The target is an antitoxin SocA-like Panacea domain-containing protein from Sphaerotilaceae.

Target sequence: MSYSPSLVANAFVYRGQQAGRKFVHMEVQKLVFFIHAWTLTLLGQSVVSERPEAWEYGPLFSSLYYRLKEFEAKPVDMLPEFHPETCEFVPLIPSRQDKRFWFYVDQILDRYGKLSRYQLSALAHPPGGPWEETRNAKVVVMRDEVIRRHYAKKVSHAPTG

Starting minibinder sequence: SIYEGYNPDSPEQFEKSFKIVQKRLPELERQLAEGKGASPATLRRRIKNAKEALAEYEARRKQ

Structure prediction before any mutation:
Amino acid sequence: MSYSPSLVANAFVYRGQQAGRKFVHMEVQKLVFFIHAWTLTLLGQSVVSERPEAWEYGPLFSSLYYRLKEFEAKPVDMLPEFHPETCEFVPLIPSRQDKRFWFYVDQILDRYGKLSRYQLSALAHPPGGPWEETRNAKVVVMRDEVIRRHYAKKVSHAPTG
Amino acid sequence: SIYEGYNPDSPEQFEKSFKIVQKRLPELERQLAEGKGASPATLRRRIKNAKEALAEYEARRKQ
């Protein structure tokens, strides 16, 4: 039930294109982080197959960082992924038959998709939150337990429509 | 139109992806040998991609 950070990022970029919305690298990172944190907390298992890291500028997925850094400050486009039927690398999204995944993509966009990158950054690493706890512990990977504990306190405000 | 991928954490979808590429590789090699289908450059790229994907699938299955 989980997807690579790149496939999840493609889902957000695809929805943005449908809505005439463009996202830059760090906005995509925060959207992927939010769906990770909320699905981990609400479902007990994240829809993102990798754990985020507590970098200087907030949580991000390192594999996704290296894929998206070539866009610099420009809007992100969809990343090519391997498509078995054609044996080509093409922009891919997760199957639209995965209704639960796309429900959470849309809920995350409803809550966070109109916020500025400054607002997204502030919400992704607030004082006293899981990013700060991870940094203070002098570790890089933001552990599931740490994220879930902090987000469990916020469940009454969860993006579940 | 937009391409859809497989869920990489589904064992069923992983095996389906592997079997699709196993079938595609000899088809691509035959097309290249017979001068049919896509351009030779395109077919060589697809063959290279298919071989790399199969190696990755086989390595993953051993874990």

All structures and binding outcomes described here are computational predictions, and none has been measured.

## Trial 1: S17A/L28F

In the starting binder, which is the initial working design, Ser17 rests against the target's Pro84 and Leu28 against its Cys87, both from the first helix. Mutating them together is predicted to leave binding about the same. Ala17 still meets Pro84, and Phe28 reaches target Thr86 as well as Cys87, but binder Tyr6 loses its hold on target Glu85. Both helix positions appear tolerant, and the mutations are not kept.

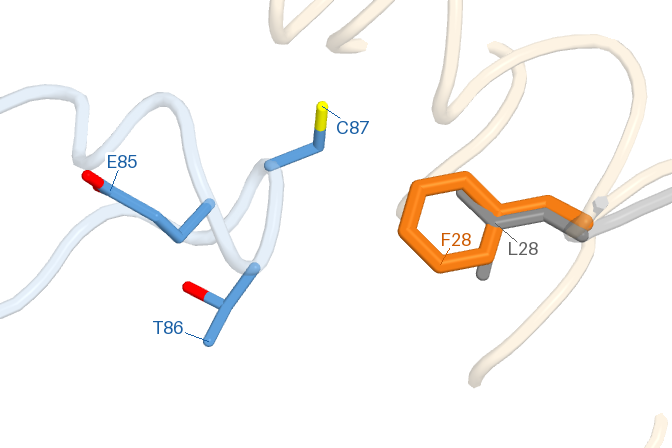
L28F beside target Glu85, Thr86 and Cys87, with the old side chain in gray, the new one in orange and target residues in blue. Here and below, any dashes link polar atoms that lie close in one sampled model; the text follows the consensus of the predictions, so the two can differ.

## Trial 2: N7F/D9N

In the binder's N-terminal loop, Asn7 lies against target Met1 and Tyr3, while Asp9 only grazes target Ser2 and Ser49. No appreciable change in binding is predicted. Phe7 retains the contact with target Tyr3 but not Met1, and Asn9 hydrogen-bonds to Ser49. Gains and losses may cancel, and the working design stands.

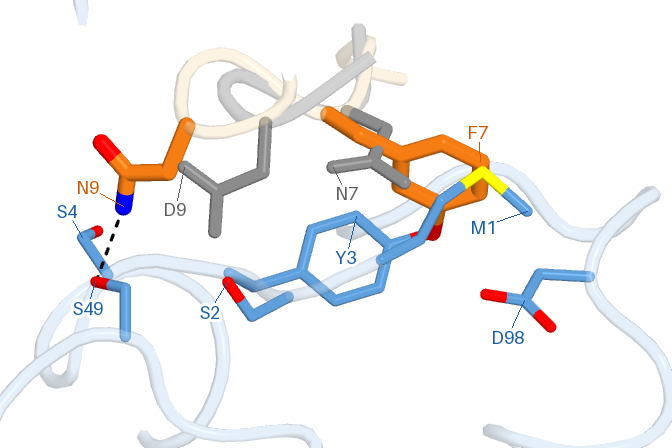
N7F and D9N near target Met1, Ser2, Tyr3 and Ser49.

## Trial 3: R24D/A50M

Binder Arg24, in the first helix, hydrogen-bonds to the backbone of target Glu85, and Ala50, in the second, touches target Cys87. The pair is predicted to diminish binding sharply and is rejected. Asp24 makes no lasting contact, Met50 reaches target Phe82 as well as Cys87, and binder Gly5 loses its backbone bond to target Ile93. Aspartate cannot donate arginine's hydrogen bond and brings negative charge toward an acidic loop, although methionine's bulk may also contribute.

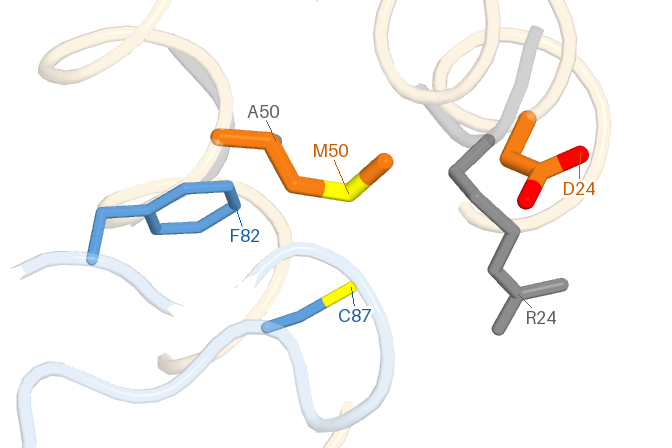
A50M and R24D with target Phe82 and Cys87, the old binder overlaid on the new pose.

## Trial 4: I2V

Ile2, in the binder's N-terminal loop, sits against a hydrophobic patch formed by target Tyr14, Met78 and Ile93. With valine, predicted binding is essentially unchanged. The shorter side chain gives up Met78 but keeps Tyr14 and Ile93, which apparently suffices. Isoleucine stays.

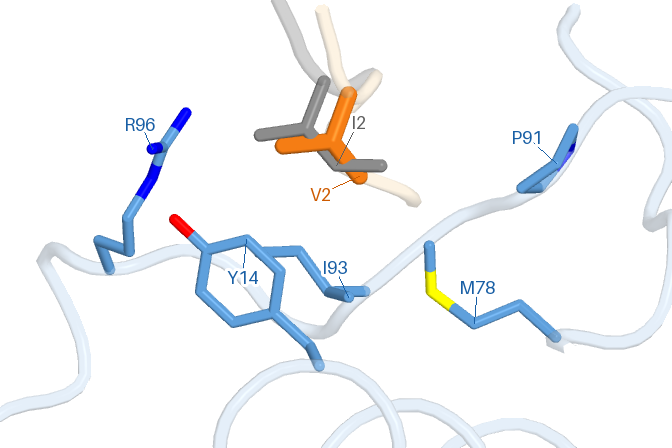
I2V among target Tyr14, Met78, Pro91, Ile93 and Arg96.

## Trial 5: I2D/R46E

Binder Ile2 occupies that hydrophobic patch, while Arg46, in the second helix, lies against target Cys87 and forms a salt bridge with target Glu88. These mutations are predicted to diminish binding and are discarded. The binder adopts a different pose, with Asp2 touching target Met1 and bonding through its backbone to target Ser95, and Glu46 close to the like charge of target Glu50. Either charging a hydrophobic contact or reversing a salt-bridge partner could be responsible.

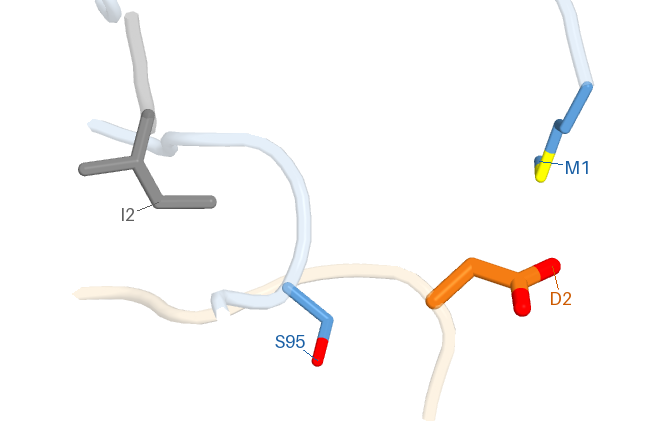
I2D with target Met1 and Ser95, the old binder overlaid on the new pose.

## Trial 6: E4D/T42I

Glu4, in the binder's loop, touches target Ser95 and engages target Arg96 through a salt bridge and a hydrogen bond to its backbone. Thr42, in the second helix, merely brushes target Glu88. Binding is predicted to hold steady. Asp4 loses the hydrogen bond but preserves the salt bridge, and Ile42 remains peripheral, so little of consequence seems to change. Neither mutation is adopted.

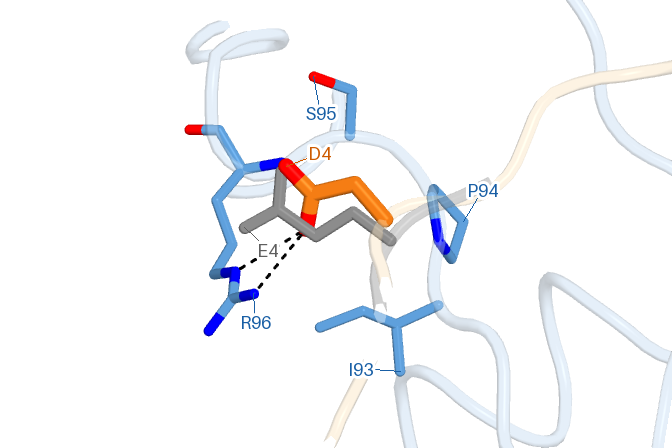
E4D beside target Ile93, Pro94, Ser95 and Arg96.

## Trial 7: N49S

From the binder's second helix, Asn49 hydrogen-bonds to the backbone of target Cys87 and contacts target Phe89. Serine has little effect on predicted binding. It loses the hydrogen bond while touching both Phe82 and Phe89 of the target, suggesting that the bond is dispensable. The working design retains asparagine.

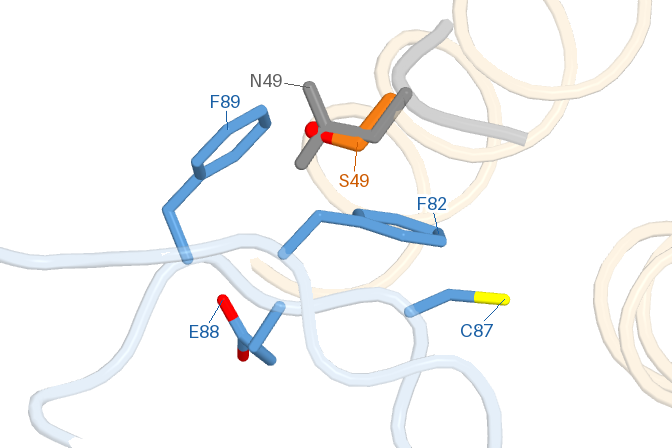
N49S near target Phe82, Cys87, Glu88 and Phe89.

## Trial 8: G5L/N7K

Binder Gly5 forms a backbone hydrogen bond with target Ile93, and Asn7 contacts target Met1 and Tyr3. The prediction for this variant is about level with the working design. Leu5 keeps the bond, adds another to target Ser95 and meets target Tyr3 and Leu92. However, Lys7 disengages, and binder Tyr6 loses its contact with target Pro84 and its bond to Glu85. These losses may offset the added packing, and the pair is set aside.

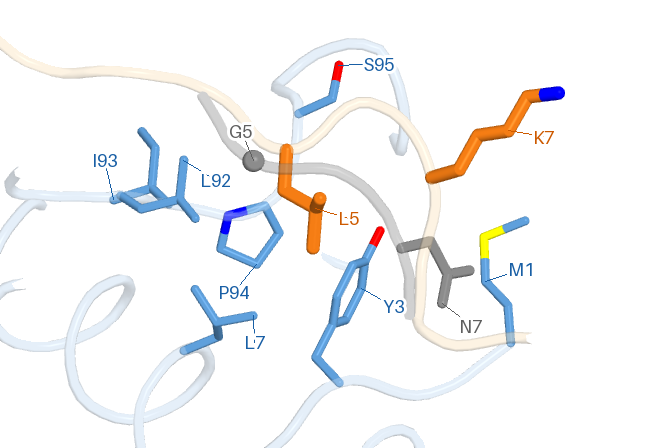
G5L and N7K with target Met1, Tyr3, Leu7, Leu92, Ile93 and Ser95.

## Trial 9: E4D/Q13E

Binder Glu4 pairs with target Arg96, whereas Gln13, in the first helix, has no persistent partner on the target. The mutations are predicted neither to boost nor to diminish binding. Asp4 again maintains the salt bridge, Glu13 only skims target Met1, and binder Tyr6 releases target Glu85. The shorter acid again seems adequate at position 4, but the working design is unchanged.

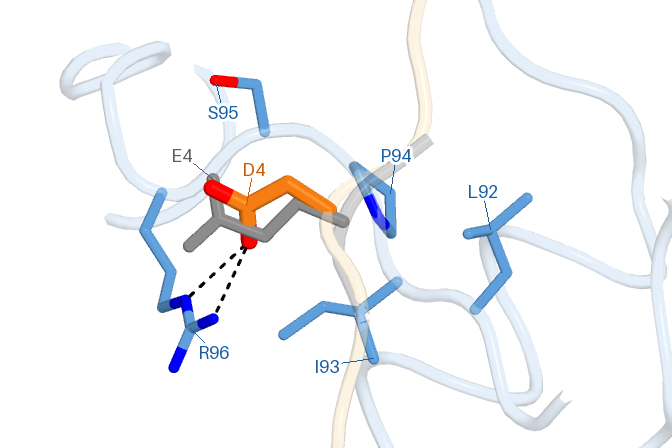
E4D alongside the target segment from Leu92 to Arg96.

## Trial 10: E4V/L28F

Binder Glu4 contacts target Ser95 and Arg96, and Leu28 contacts target Cys87. Predicted binding remains much as it was. Val4 keeps only Ser95, while Phe28 spans target Thr86 and Cys87. New hydrogen bonds link binder Tyr3 and Arg46 to the backbone of target Pro91 and Thr86, respectively. The Arg96 salt bridge thus appears expendable here, perhaps because other contacts compensate. The variant is not carried forward.

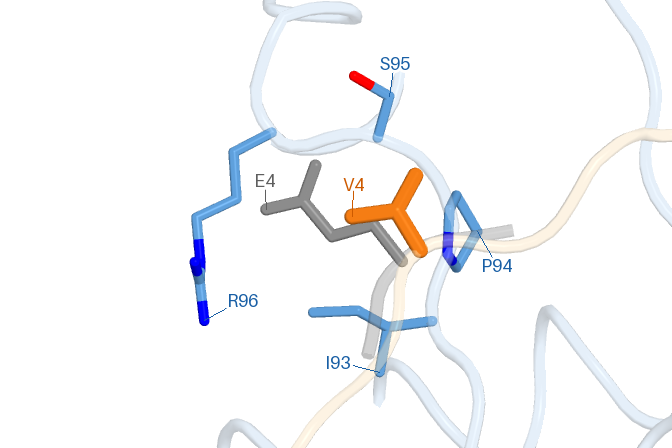
E4V beside target Ile93, Pro94, Ser95 and Arg96.

## Trial 11: Y6M/R24E

Binder Tyr6 lies against target Pro84 and Glu85 and hydrogen-bonds to the latter, whose backbone also accepts a bond from binder Arg24. Replacing both is predicted to diminish binding severely, and the variant is dropped. No reliable pose emerges, so new contacts cannot be assigned. As in trial 3, an acid at position 24 accompanies a large loss, consistent with repulsion near Glu85, though removal of the aromatic ring may share the blame.

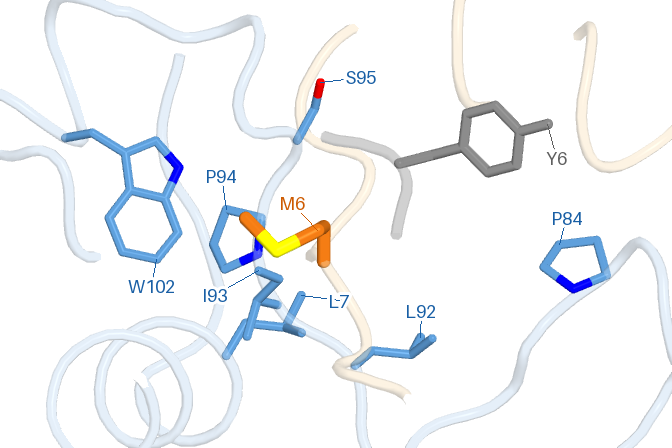
Y6M near target Leu7, Pro84, Leu92 and Trp102, the variant overlaid on the earlier design's pose.

## Trial 12: G5A/D9N

Binder Gly5 touches the target only through its backbone bond to Ile93, and Asp9 lies at the margin near target Ser2 and Ser49. Together, the mutations are predicted to boost binding, and this variant becomes the working design. Ala5 preserves the bond and sets its methyl group against target Leu7 and Leu92, binder Ile2 gains target Pro91, and Asn9 remains marginal.

Alanine plausibly fills a small hydrophobic space and restrains the loop. D9N brought no gain alongside N7F, which points toward Ala5, but neither mutation is tested alone.

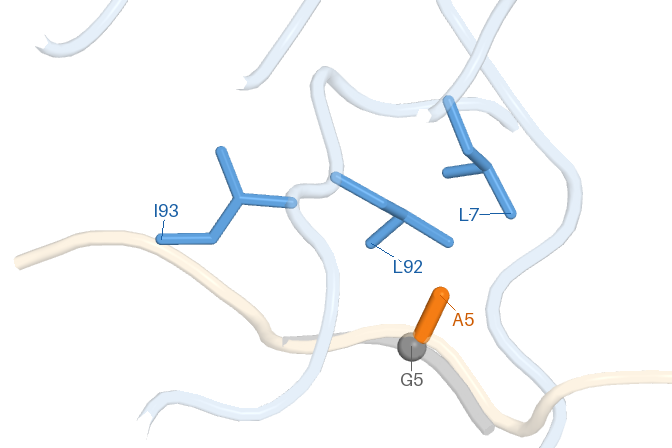
G5A beside target Leu7, Leu92 and Ile93.

## Trial 13: E4K/L28N

In the new working design, binder Glu4 hydrogen-bonds to target Ser95 in addition to engaging Arg96, and Leu28 still touches target Cys87. Binding is predicted to diminish with this pair, which is not retained. Lys4 keeps only a contact with Ser95, Asn28 leaves the interface, and binder Ile2 loses target Pro91. Because Val4 was tolerated earlier, positive charge near Arg96 or the loss of nonpolar packing at position 28 may matter more than the missing salt bridge.

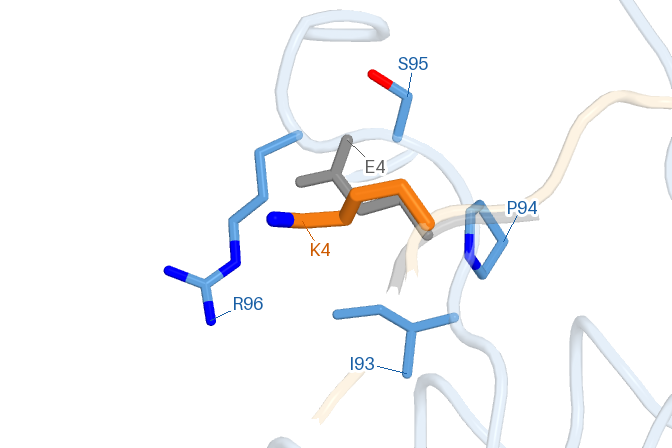
E4K beside target Ile93, Pro94, Ser95 and Arg96.

## Trial 14: K62A

Lys62 lies at the end of the binder's second helix and makes no sustained contact with the target. Its replacement is predicted to diminish binding, so lysine stays. Ala62 is likewise out of contact. Elsewhere, binder Tyr6 loses its packing against target Pro84 and Glu85, and Ala5 gains a backbone bond to target Ser95. The contacts do not explain how so remote a mutation acts.

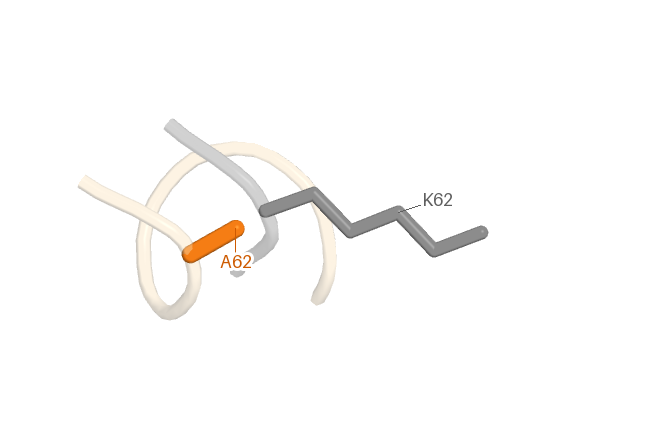
K62A, with no target residue close enough to be drawn.

## Trial 15: V21F

Val21, in the binder's first helix, nestles against target Phe82 and Pro84. Phenylalanine is predicted to diminish binding greatly and is rejected. Phe21 touches the same residues, but the binder's loop rearranges: Ile2 loses target Pro91, Glu4 its bond to target Ser95, and Tyr6 its packing against target Glu85, while Pro8 and Asn9 gain contacts at the target's N-terminus. The ring is probably too large for the site and disturbs how the binder sits.

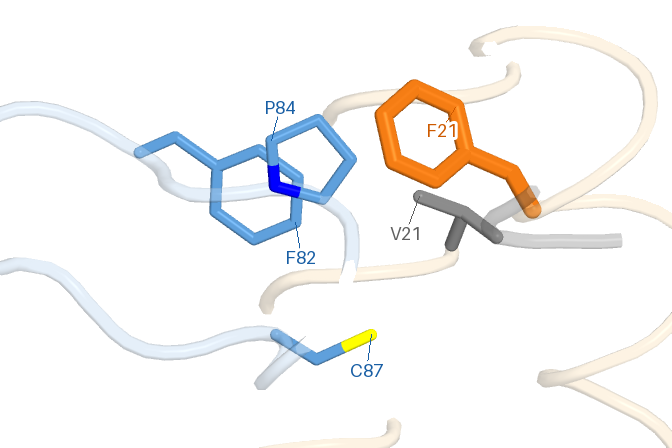
V21F against target Phe82, Pro84 and Cys87.

## Trial 16: E4A/R45Q

Binder Glu4 forms a salt bridge with target Arg96, and Arg45, in the second helix, forms one with target Glu88. Neutralizing both is predicted to diminish binding, and the working design keeps its charges. Ala4 touches only target Ser95, Gln45 has no stable partner, and binder Ile2 loses target Pro91. The earlier tolerance of Val4 casts suspicion on R45Q, although that trial used a different background and the two losses may add up.

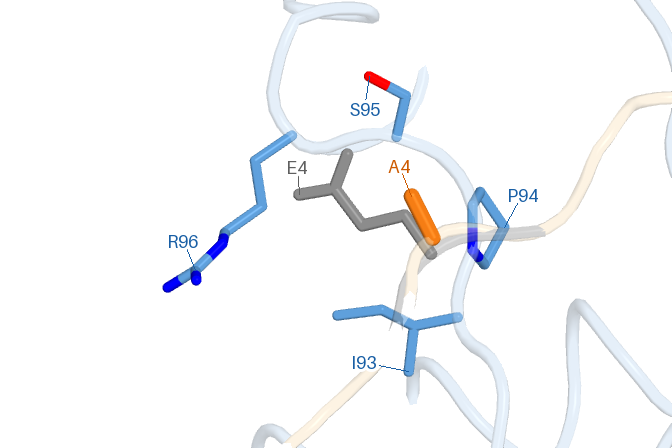
E4A beside target Ile93, Pro94, Ser95 and Arg96.

## Trial 17: Y6F/N49F

Binder Tyr6 contacts target Pro84 and hydrogen-bonds to Glu85. Asn49 now touches target Phe82 and Phe89 and bonds to the backbone of Cys87. With phenylalanine at both positions, predicted binding hardly moves. Both hydrogen bonds disappear, but Phe6 still meets Pro84 and Phe49 lies against the target's two rings. Packing seems sufficient at these sites, though the mutations are not adopted.

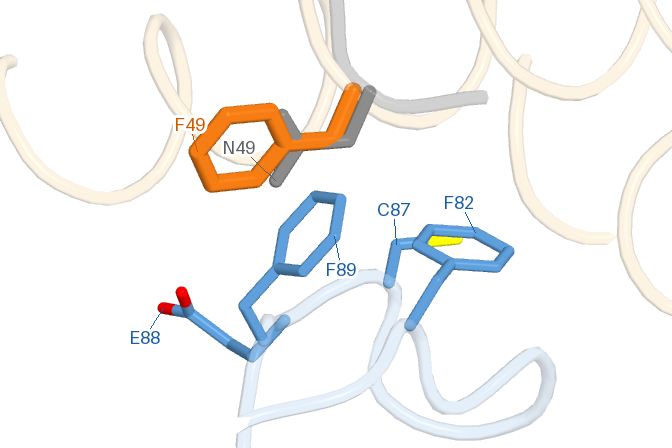
N49F near target Phe82, Cys87, Glu88 and Phe89.

## Trial 18: I2M/Y3F

Binder Ile2 contacts target Tyr14, Met78, Pro91 and Ile93. Binder Tyr3 rests against target His83, Val90 and Leu92 and forms a backbone bond with Ile93. The substitutions are predicted to leave binding comparable. All these contacts persist, and the backbone of Met2 adds a bond to target Arg96. Hydrophobic bulk at position 2 and a ring at position 3 appear to be enough, and the working design stays as it is.

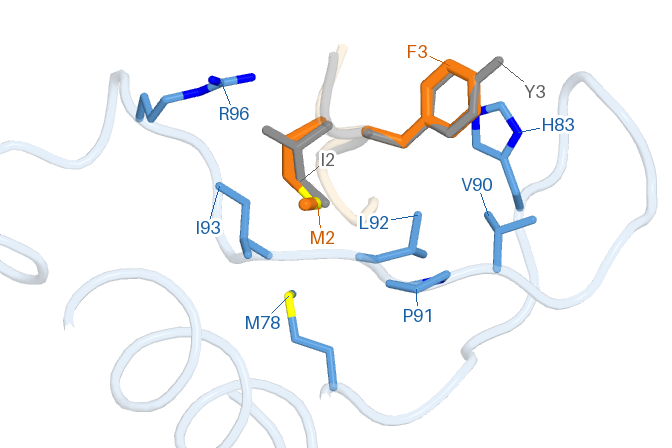
I2M and Y3F among target Met78, His83, Val90, Pro91, Leu92, Ile93 and Arg96.

## Trial 19: S10D

Ser10, in the binder's loop just before the first helix, touches target Met1. Aspartate is predicted to boost binding and is carried forward. Asp10 keeps the Met1 contact, and the backbone of binder Ile2 gains a hydrogen bond to target Arg96. That bond also appeared in trial 18 without benefit, so the contacts do not fully explain the gain. Aspartate may stabilize the start of the helix or interact favorably with the target's amino terminus.

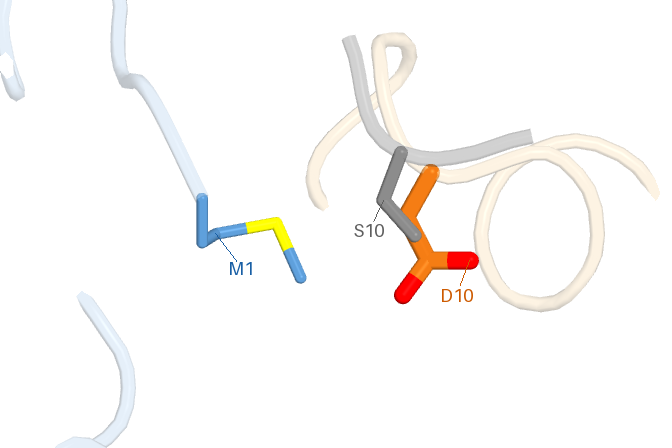
S10D beside target Met1.

## The resulting design

The best design combines G5A/D9N with S10D. It has a confidently modelled interface and is predicted to bind far better than the starting binder.

Final sequence: SIYEAYNPNDPEQFEKSFKIVQKRLPELERQLAEGKGASPATLRRRIKNAKEALAEYEARRKQ

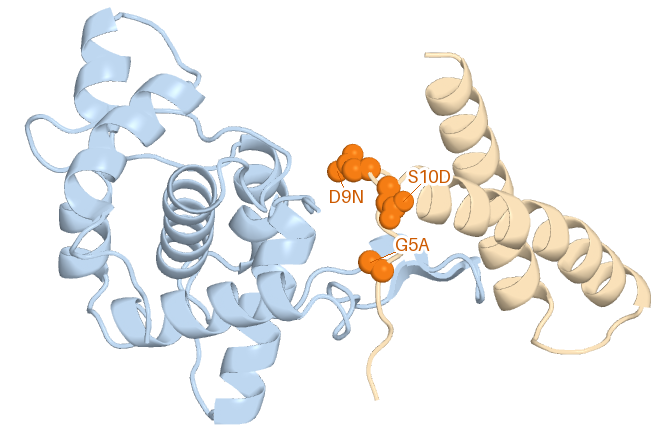
The final complex, with the target in pale blue, the binder in pale orange and side chains that differ from the start as orange spheres.

## What the target favors

The predictions favor an extended binder loop that pairs its backbone with target Ile93 through positions 3 and 5. Position 2 suits a hydrophobic residue (isoleucine, valine or methionine) against target Tyr14 and Ile93, and positions 3 and 6 accept tyrosine or phenylalanine. The loop does best with Ala5 against target Leu7 and Leu92, accompanied by Asn9, and with Asp10 beside target Met1. An acid at position 4 complements target Arg96, but is not always required.

On the binder's helices, the predictions favor compact Val21 against target Phe82 and Pro84, Ala50 and a nonpolar residue at 28 against target Cys87, and arginines at 24, 45 and 46 facing target Glu85 and Glu88. Position 49 is permissive, whereas Lys62 is worth retaining for reasons that remain unclear.

The clearest feature to avoid is a bulky ring at position 21. Acids at 2, 24 or 46, lysine at 4, asparagine at 28 and glutamine at 45 also accompany weaker predicted binding, although each is tested only alongside another mutation.